# Changing a nanobody against a Coriobacteriia nucleotidyltransferase domain

The target is a nucleotidyltransferase domain from Coriobacteriia.

Target sequence: MNHLRLIDILDSNLELFSQFDHVYLFGSALSASGLSAGSDIDLLLLYSKYSDQLVSGCEQISQKLGNETGRVVDLTVLGIDEERHVGFLDRISPHYRKIK

Starting nanobody, numbered sequentially along the chain: QVKLEESGGGSVQTGGSLRLTCAASGRVSSSYSMGWFRQAPGKEREFVSGIYSPDIGPGYADSVKGRFTISRDNAKNTVDLQMNSLKPEDTAIYYCAASRFKMRPFYESTAQYWGQGTQVTVSS

In silico complex, binder last:
């Protein structure tokens, strides 16, 4: 699967991310050759306030996109302040794409 | 299926040290978040420490920062909690927990698997 096809799938499923303020695709999906067979889809999900609904949101995202892509969806979930403190986006820069 | 088993609990005096081990059986990968919660008598279960992916780094409750160290051995499928400078308020049942979501902080509701707990008692 090339990364343009994956981005189309993600853009067609934006409602899945309603619980999250920002969503980023990263990892091997953005390589020039795209996703190899058996590679995971890596998503970073950012939220402003924790609630238990975030957990059910993660389950729905993992299940729906897993079914549509046939791949494991690997979710990293950080509060916005926590991401700023950890520096996750800075460390993977420029190899990410903002989906939401 | 993941099963978690804690060991290393016991009794120590104030200022002592203990090392807890959580052994995971079944399929556990480095992508699982793992951590420790504790529950003192009559209190709610609270987060102590979590270990996530290498890119995120470990987390600690403010009450244990600088005293407790969490570490992970993926080859042995274990997570350890080194507890130094123990205080009577650290007395609790300590539970190992795991989640396949890499969520930091590690909230209790994200835990999908729990151990049975190990007692830690710190006397004056």
């Amino acid at each position: 699967m090339n990364h343009l096809r994956l981005i189309d799938i993600l853009d067609s499923n934006l409602e899945l991310f309603s619980q999250f303020d920002h969503v980023y695709l990263f990892g091997s999906a953005l390589s020039a050759s795209g996703l190899s067979a058996g590679s995971d889809i890596d998503l970073l999900l950012l939220y402003s306030k924790y609630s238990d609904q975030l957990v059910s949101g993660c389950e729905q995202i993992s299940q729906k996109l897993g079914n549509e892509t046939g791949r494991v969806v690997d979710l990293t979930v950080l509060g916005i302040d926590e991401e700023r403190h950890v520096g996750f986006l800075d460390r993977i820069s420029p190899h990410y794409r903002k989906i939401k | 299926q993941v099963k978690l088993e804690e060991s290393g609990g016991g009794s120590v005096q104030t200022g002592g040290s203990l090392r807890l081990t959580c052994a995971a059986s079944g399929r556990v990968s480095s992508s699982y978040s793992m951590g420790w919660f504790r529950q003192a008598p009559g209190k709610e279960r609270e987060f102590v420490s979590g270990i996530y992916s290498p890119d995120i780094g470990p987390g600690y409750a403010d009450s244990v920062k600088g005293r407790f160290t969490i570490s992970r051995d993926n080859a042995k499928n274990t997570v350890d909690l080194q507890m130094n400078s123990l205080k009577p308020e650290d007395t609790a049942i300590y539970y190992c927990a795991a989640s396949r979501f890499k969520m930091r902080p590690f909230y209790e509701s994200t835990a999908q698997y729990w151990g049975q707990g190990t007692q830690v008692t710190v006397s004056s």

Every structure and outcome here is a computed prediction, and no binding has been measured.

## G57P+Y107R

True or false: G57P+Y107R would boost the nanobody's predicted affinity.

Result: True, predicted affinity goes up. In CDR2, Gly57 has no steady contact, whereas Pro57 rests against target Val86 and may stiffen the loop. In CDR3, Arg107 keeps the tyrosine's contact with target Tyr50 and adds a hydrogen bond to target Tyr47. Binder Asp55 loses a backbone hydrogen bond to target Arg91. Either change could explain the gain. This mutant becomes the parent sequence, the best so far and the base for further changes.

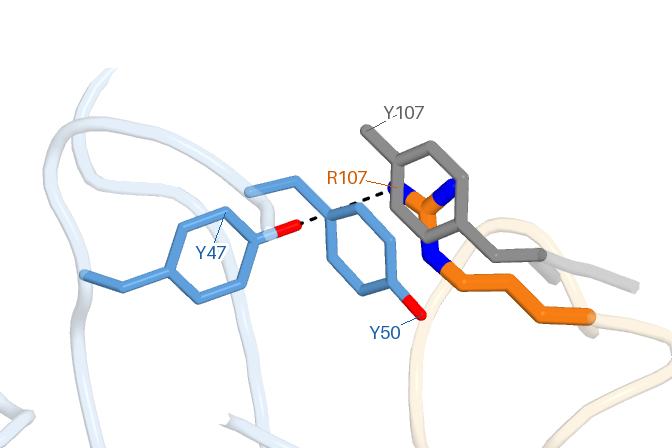
Y107R beside target Tyr47 and Tyr50, with the old side chain gray, the new one orange and target residues blue. Each close-up shows one of several predicted models, with close polar atoms joined by dashes; the text counts only contacts that most of the models share.

## S31R+K102T

Classify the predicted effect of S31R+K102T on binding as increased, decreased or unchanged.

Result: Decreased. Arg31 in CDR1 reaches further than serine, meeting target Phe26 and forming a salt bridge with target Asp42. Thr102 keeps the backbone hydrogen bonds to target Leu75 and Val77 but lacks lysine's salt bridge to target Asp74, a loss that may outweigh the gains. The parent sequence stays.

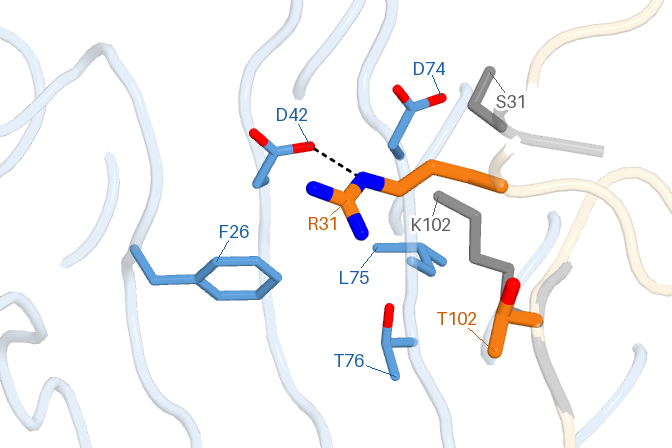
K102T and S31R with target Phe26, Asp42, Asp74 and Thr76.

## S31N+P57F+F101Q

What is the expected binding outcome of S31N+P57F+F101Q?

Result: Probably much weaker binding. In the parent sequence, Phe101 lies against target Cys58, Glu59 and Leu75, and Pro57 against target Val86. Polar glutamine may suit the first, partly hydrophobic patch poorly, but the mutant cannot be placed reliably, so its contacts offer no explanation.

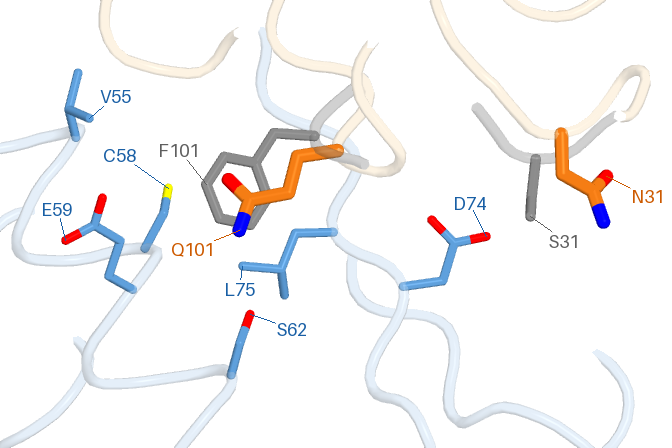
F101Q and S31N with target Cys58, Glu59, Asp74 and Leu75.

## R100G+K102Y+M103V

Determine whether predicted binding rises after R100G+K102Y+M103V.

Result: No, it falls sharply. The changes remove Arg100, hydrogen-bonded to target Ser62; Lys102, paired with target Asp74; and Met103, touching target Tyr50 and Val77. No dependable complex emerges, perhaps because so much of CDR3's contact surface changes at once.

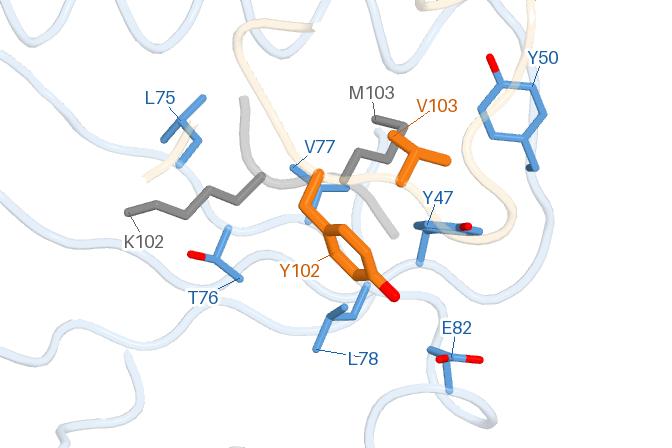
K102Y and M103V with target Tyr50, Leu75, Thr76 and Val77.

## Y52F+D55R+R104K

True or false: Y52F+D55R+R104K would raise modelled affinity.

Result: True, modelled affinity rises. Arg55 keeps aspartate's contact with target Phe88 and extends to target Ile92, plausibly through its longer hydrocarbon stem. Lys104 preserves arginine's bonds to target Val77 and Glu82, adding contact with target Leu78 and a backbone hydrogen bond to target Tyr47. Binder position 52 has no steady contact before or after. All three changes enter the parent sequence, their separate contributions unknown.

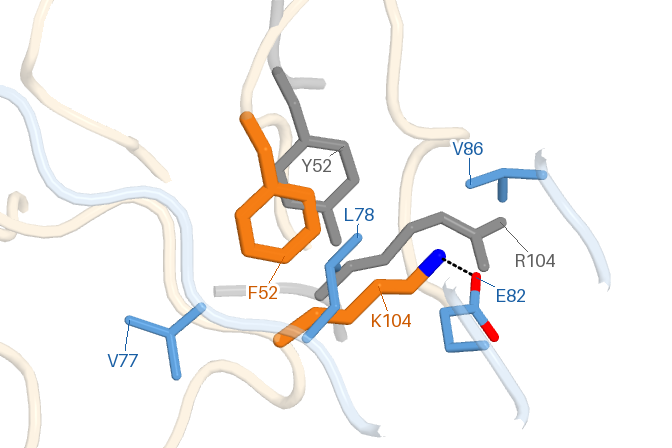
R104K and Y52F with target Val77, Leu78, Glu82 and Val86.

## R55D+P57G+R107Y

Is computed binding increased, decreased or unchanged by R55D+P57G+R107Y?

Result: Greatly decreased. These changes restore starting residues. Asp55 no longer reaches target Ile92, and Gly57 leaves target Val86, although Tyr107 still meets target Tyr50. Binder Met103 also loses target Leu54 and Val55. Reduced hydrophobic packing is a likely cause.

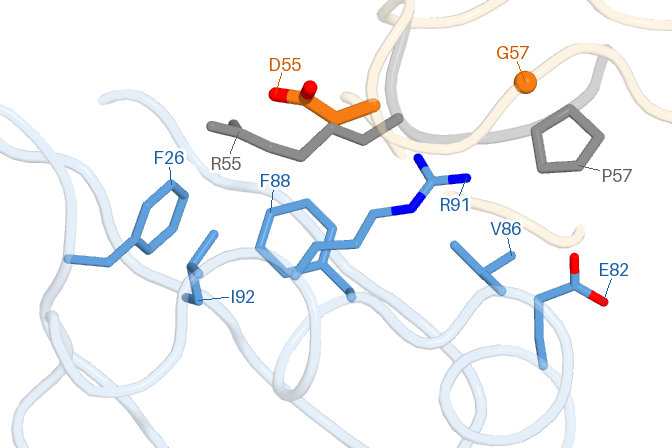
R55D and P57G with target Val86, Phe88, Arg91 and Ile92.

## S31N+K104Y+R107A

What binding outcome is expected from S31N+K104Y+R107A?

Result: Probably a large loss. Tyr104 retains lysine's backbone bonds and packing but cannot form its salt bridge with target Glu82. Ala107 still touches target Tyr50, while Asn31 trades contact with target Asp74 for a hydrogen bond to target Asp40. The missing charge pair may matter, though it is not tested alone.

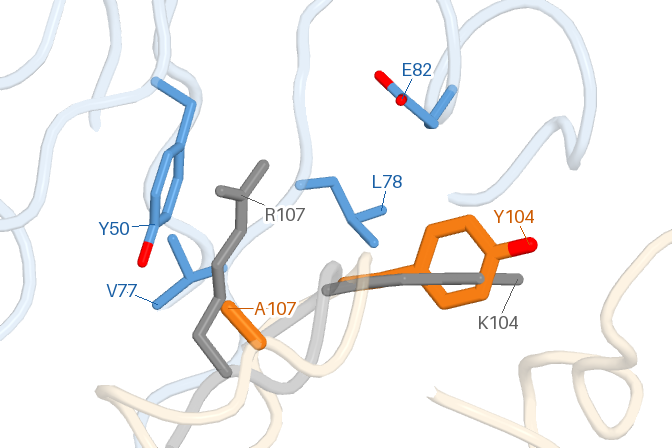
K104Y and R107A with target Tyr50, Val77, Leu78 and Glu82.

## I56L+F101S+R107Y

Determine whether modelled binding strengthens after I56L+F101S+R107Y.

Result: No, it weakens greatly. Serine is probably too small to replace Phe101 against target Cys58 and Leu75, and leucine may fit target Leu78 and Phe88 differently from Ile56. The mutant's position on the target is too uncertain to check either idea.

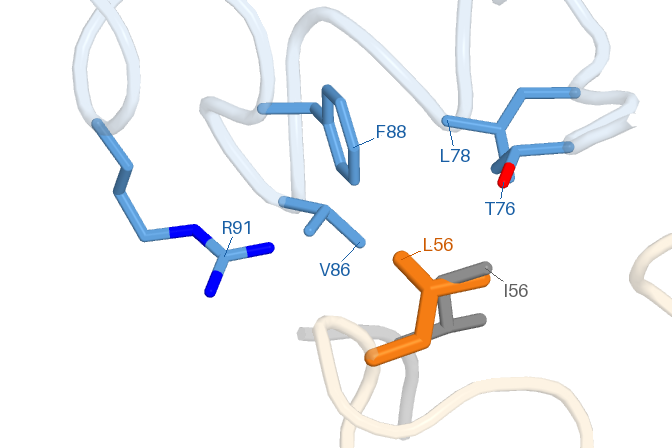
I56L with target Thr76, Leu78 and Phe88.

## S31G+R100L+F101W

True or false: S31G+R100L+F101W would improve computed affinity.

Result: False; computed affinity drops steeply. Leu100 cannot keep the salt bridge that Arg100 makes with target Glu59, and tryptophan may be too bulky for Phe101's site. Without a trustworthy bound structure, the cause stays open.

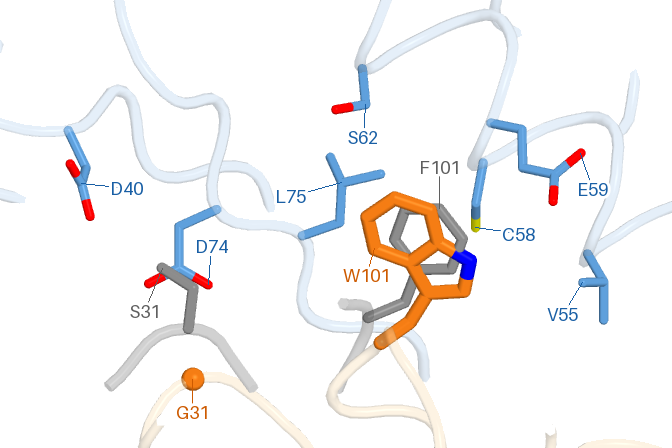
F101W and S31G with target Cys58, Glu59, Asp74 and Leu75.

## S31T+M103I+S109K

Classify predicted binding after S31T+M103I+S109K as increased, decreased or unchanged.

Result: Increased. Lys109 replaces serine's hydrogen bond to target Asp52 with a salt bridge. Branched Ile103 keeps methionine's contacts with target Val55 and Val77 and exchanges target Leu54 for Cys58. Thr31, like serine, touches target Asp74. Binder Ile56 and Phe101 gain target Thr76 and Ser62, respectively. Charge pairing and a closer fit may both help, and all three changes join the parent sequence.

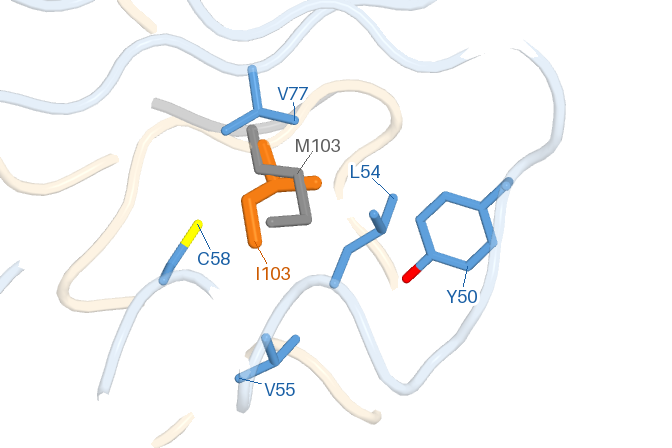
M103I with target Leu54, Val55, Cys58 and Val77.

## I56S+K109N

What is the expected effect of I56S+K109N on binding?

Result: Probably greatly diminished binding. Ile56 nestles against target Thr76, Leu78 and Phe88, whereas Ser56 only grazes target Val86 and Arg91. Asn109 hydrogen-bonds to target Tyr50 and Asp52 but gives up the salt bridge. These neutral polar groups seem to be poor substitutes for hydrophobic bulk and charge.

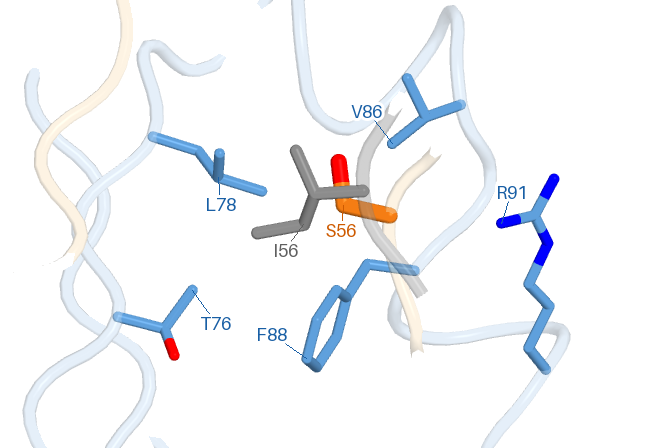
I56S with target Thr76, Leu78, Val86, Phe88 and Arg91.

## I103Y+R107V

Does predicted binding rise after I103Y+R107V?

Result: No, it falls a long way. Tyrosine may crowd the space Ile103 fills among target Val55, Cys58 and Val77, while valine shortens the side chain facing target Tyr50. No reliable binding arrangement is found to confirm this.

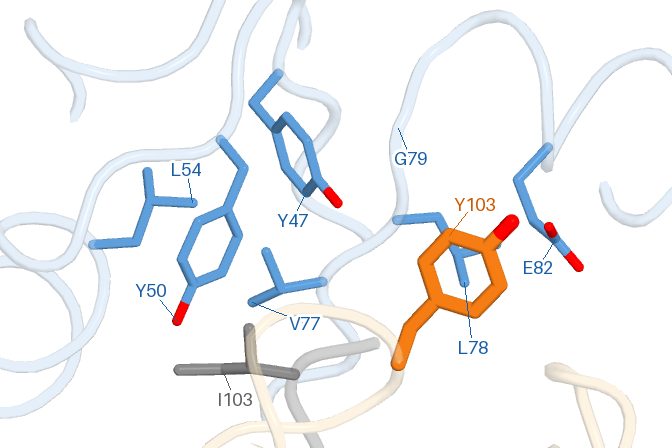
I103Y overlaid on the parent sequence's pose, with target Tyr47, Tyr50, Leu54 and Val77.

## R55Y+F101L+R107G

True or false: R55Y+F101L+R107G would boost predicted affinity.

Result: False; predicted affinity goes far down. Leu101 keeps target Cys58 and Leu75 but misses target Glu59 and Ser62, which phenylalanine reaches. Gly107 loses target Tyr50. Tyr55 retains arginine's packing but not the backbone hydrogen bond to target Arg91. Binder Ile103 also loses target Val55 and Cys58, suggesting a wider loosening.

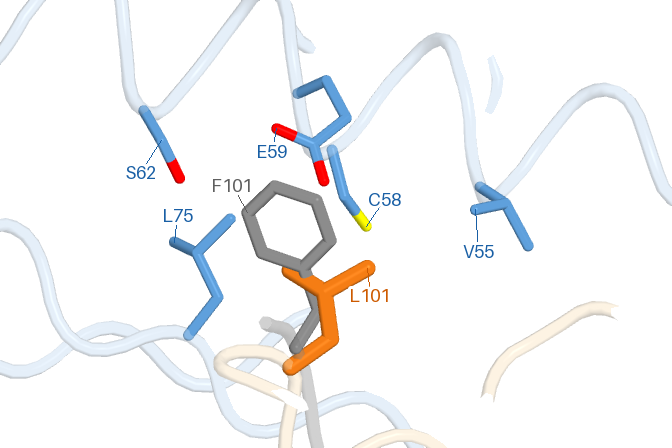
F101L with target Cys58, Glu59, Ser62 and Leu75.

## T31S+P57S+K109S

Classify the modelled effect of T31S+P57S+K109S on binding as increased, decreased or unchanged.

Result: Strongly decreased. Ser31 only brushes target Asp74, and Ser57 loses proline's contact with target Val86. Ser109 offers hydrogen bonds to target Tyr50 and Asp52 in place of lysine's salt bridge. The small serines probably sacrifice both packing and charge attraction.

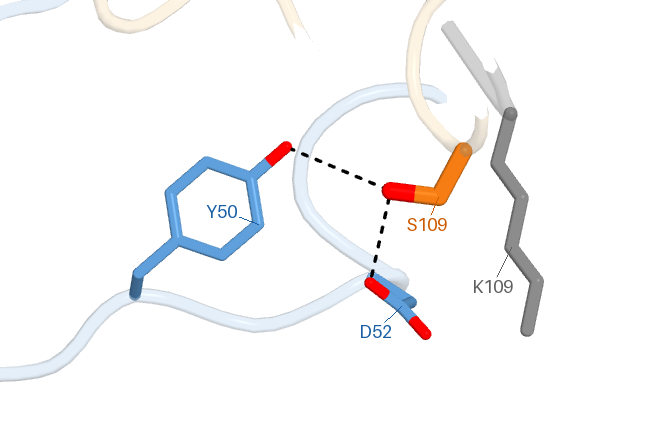
K109S with target Tyr50 and Asp52.

## R55D+I56T+P105E

What binding outcome should be expected from R55D+I56T+P105E?

Result: Probably far weaker binding. In the parent sequence, Arg55 and Ile56 together cover target Leu78, Phe88 and Ile92, and Pro105 meets target Tyr50. Acidic or polar replacements may suit these largely nonpolar surfaces badly, but the new contacts cannot be assigned with confidence.

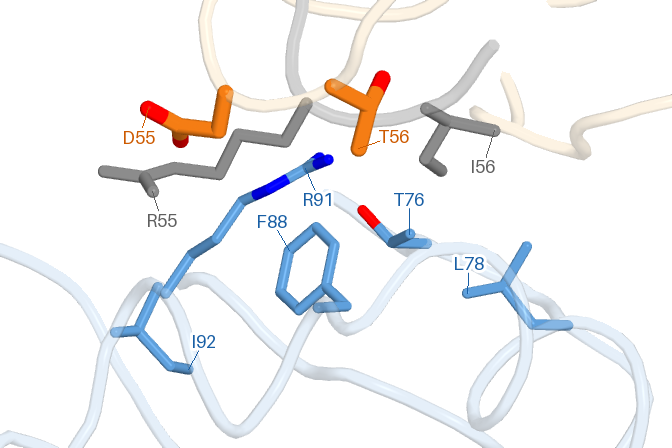
R55D and I56T with target Leu78, Phe88, Arg91 and Ile92.

## K102H+Q112S

Determine whether computed binding rises after K102H+Q112S.

Result: No, it falls. His102 keeps the backbone bonds to target Leu75 and Val77, but this shorter, mostly neutral residue loses the salt bridge to target Asp74. That seems likelier to matter than the loss of Gln112's faint contact with target Glu59. Binder Arg55 also loses its backbone bond to target Arg91.

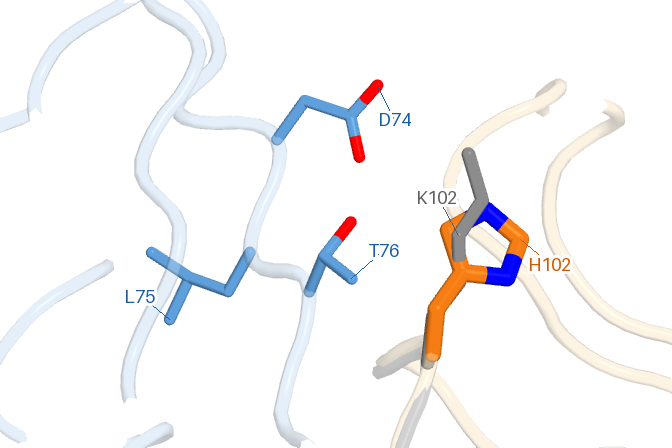
K102H with target Asp74, Leu75 and Thr76.

## I103T+K109S

True or false: I103T+K109S would increase modelled affinity.

Result: False; modelled affinity declines sharply. Thr103 brings a hydroxyl to a position facing target Val55, Cys58 and Val77, and Ser109 removes the charge opposite target Asp52. Both could hurt, though no convincing complex is available to show how.

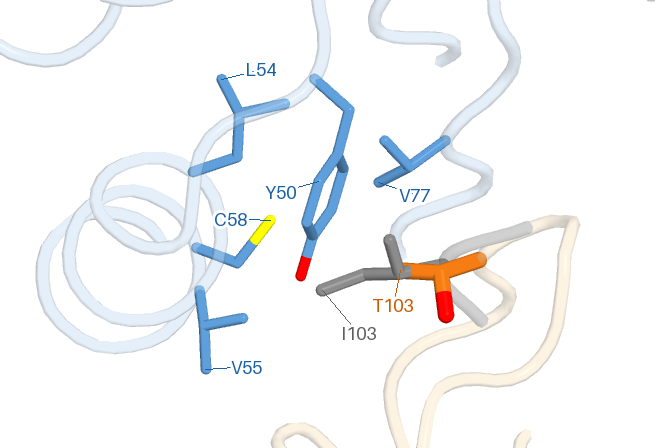
I103T with target Val55, Cys58 and Val77.

## K102E+K104R

Does K102E+K104R leave predicted binding increased, decreased or unchanged?

Result: Greatly decreased. Arg104 makes the same contacts as lysine. Glu102 keeps its backbone bonds and gains a hydrogen bond to target Thr76, but puts a negative charge where lysine pairs with target Asp74. Repulsion could explain why this loss exceeds those of the mutants carrying Thr102 or His102.

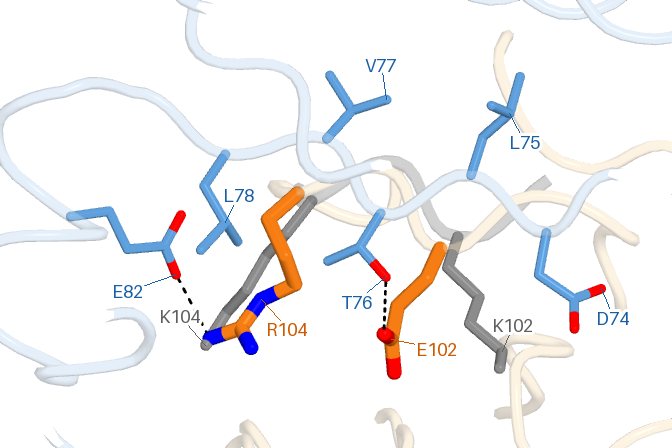
K104R and K102E with target Asp74, Thr76, Val77 and Glu82.

## P57V+R100H

What is the expected binding outcome of P57V+R100H?

Result: Probably severely diminished binding. Histidine is unlikely to reproduce Arg100's salt bridge with target Glu59, and valine lacks the ring that Pro57 sets against target Val86. The mutant has no well-defined placement, so contacts cannot settle the cause.

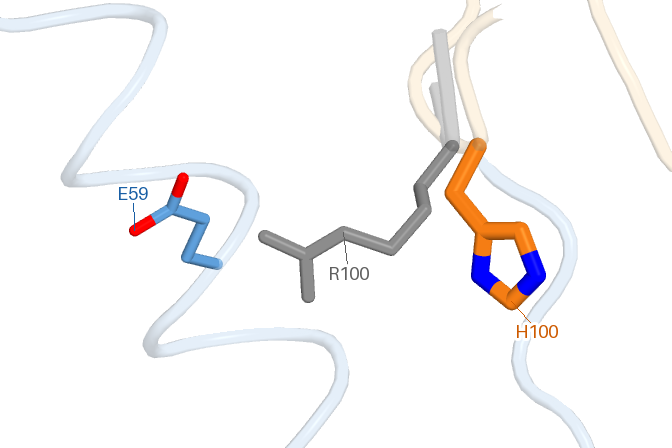
R100H with target Glu59.

## The resulting design

The best design carries S31T+Y52F+D55R+G57P+M103I+R104K+Y107R+S109K. It is predicted to bind far better than the starting nanobody, with a confidently modelled interface.

Final sequence: QVKLEESGGGSVQTGGSLRLTCAASGRVSSTYSMGWFRQAPGKEREFVSGIFSPRIPPGYADSVKGRFTISRDNAKNTVDLQMNSLKPEDTAIYYCAASRFKIKPFREKTAQYWGQGTQVTVSS

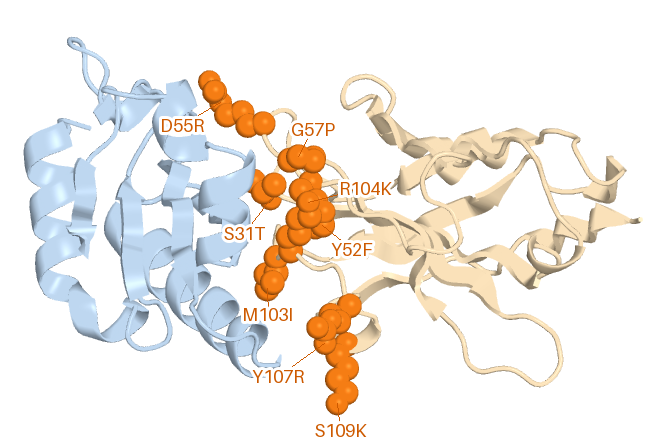
The whole final complex, with the target pale blue, the binder pale orange and side chains that differ from the start as orange spheres.

## What this target wants from a binder

Every mutant combines changes, so preferences at single positions are inferences.

The predictions favor a CDR3 that lies along a target strand, with the backbone of binder residues 102 and 104 bonded to target Leu75 and Val77. Around it, positive side chains meet acidic ones: binder Arg100, Lys102, Lys104 and Lys109 pair with target Glu59, Asp74, Glu82 and Asp52, respectively.

They also favor well-fitted hydrophobic groups. Binder Phe101 and Ile103 sit between that strand and the target helix bearing Val55 and Cys58, while binder Pro105 and Arg107 cover target Tyr50. In CDR2, long Arg55, branched Ile56 and rigid Pro57 cover target Leu78, Val86, Phe88 and Ile92.

The changes to avoid, by these predictions, are removing or reversing the paired charges, replacing Phe101, putting a polar or aromatic residue at binder position 103, and putting small polar residues at 56 or 57. Mutants that gain hydrogen bonds while giving up those charge pairs still fare worse.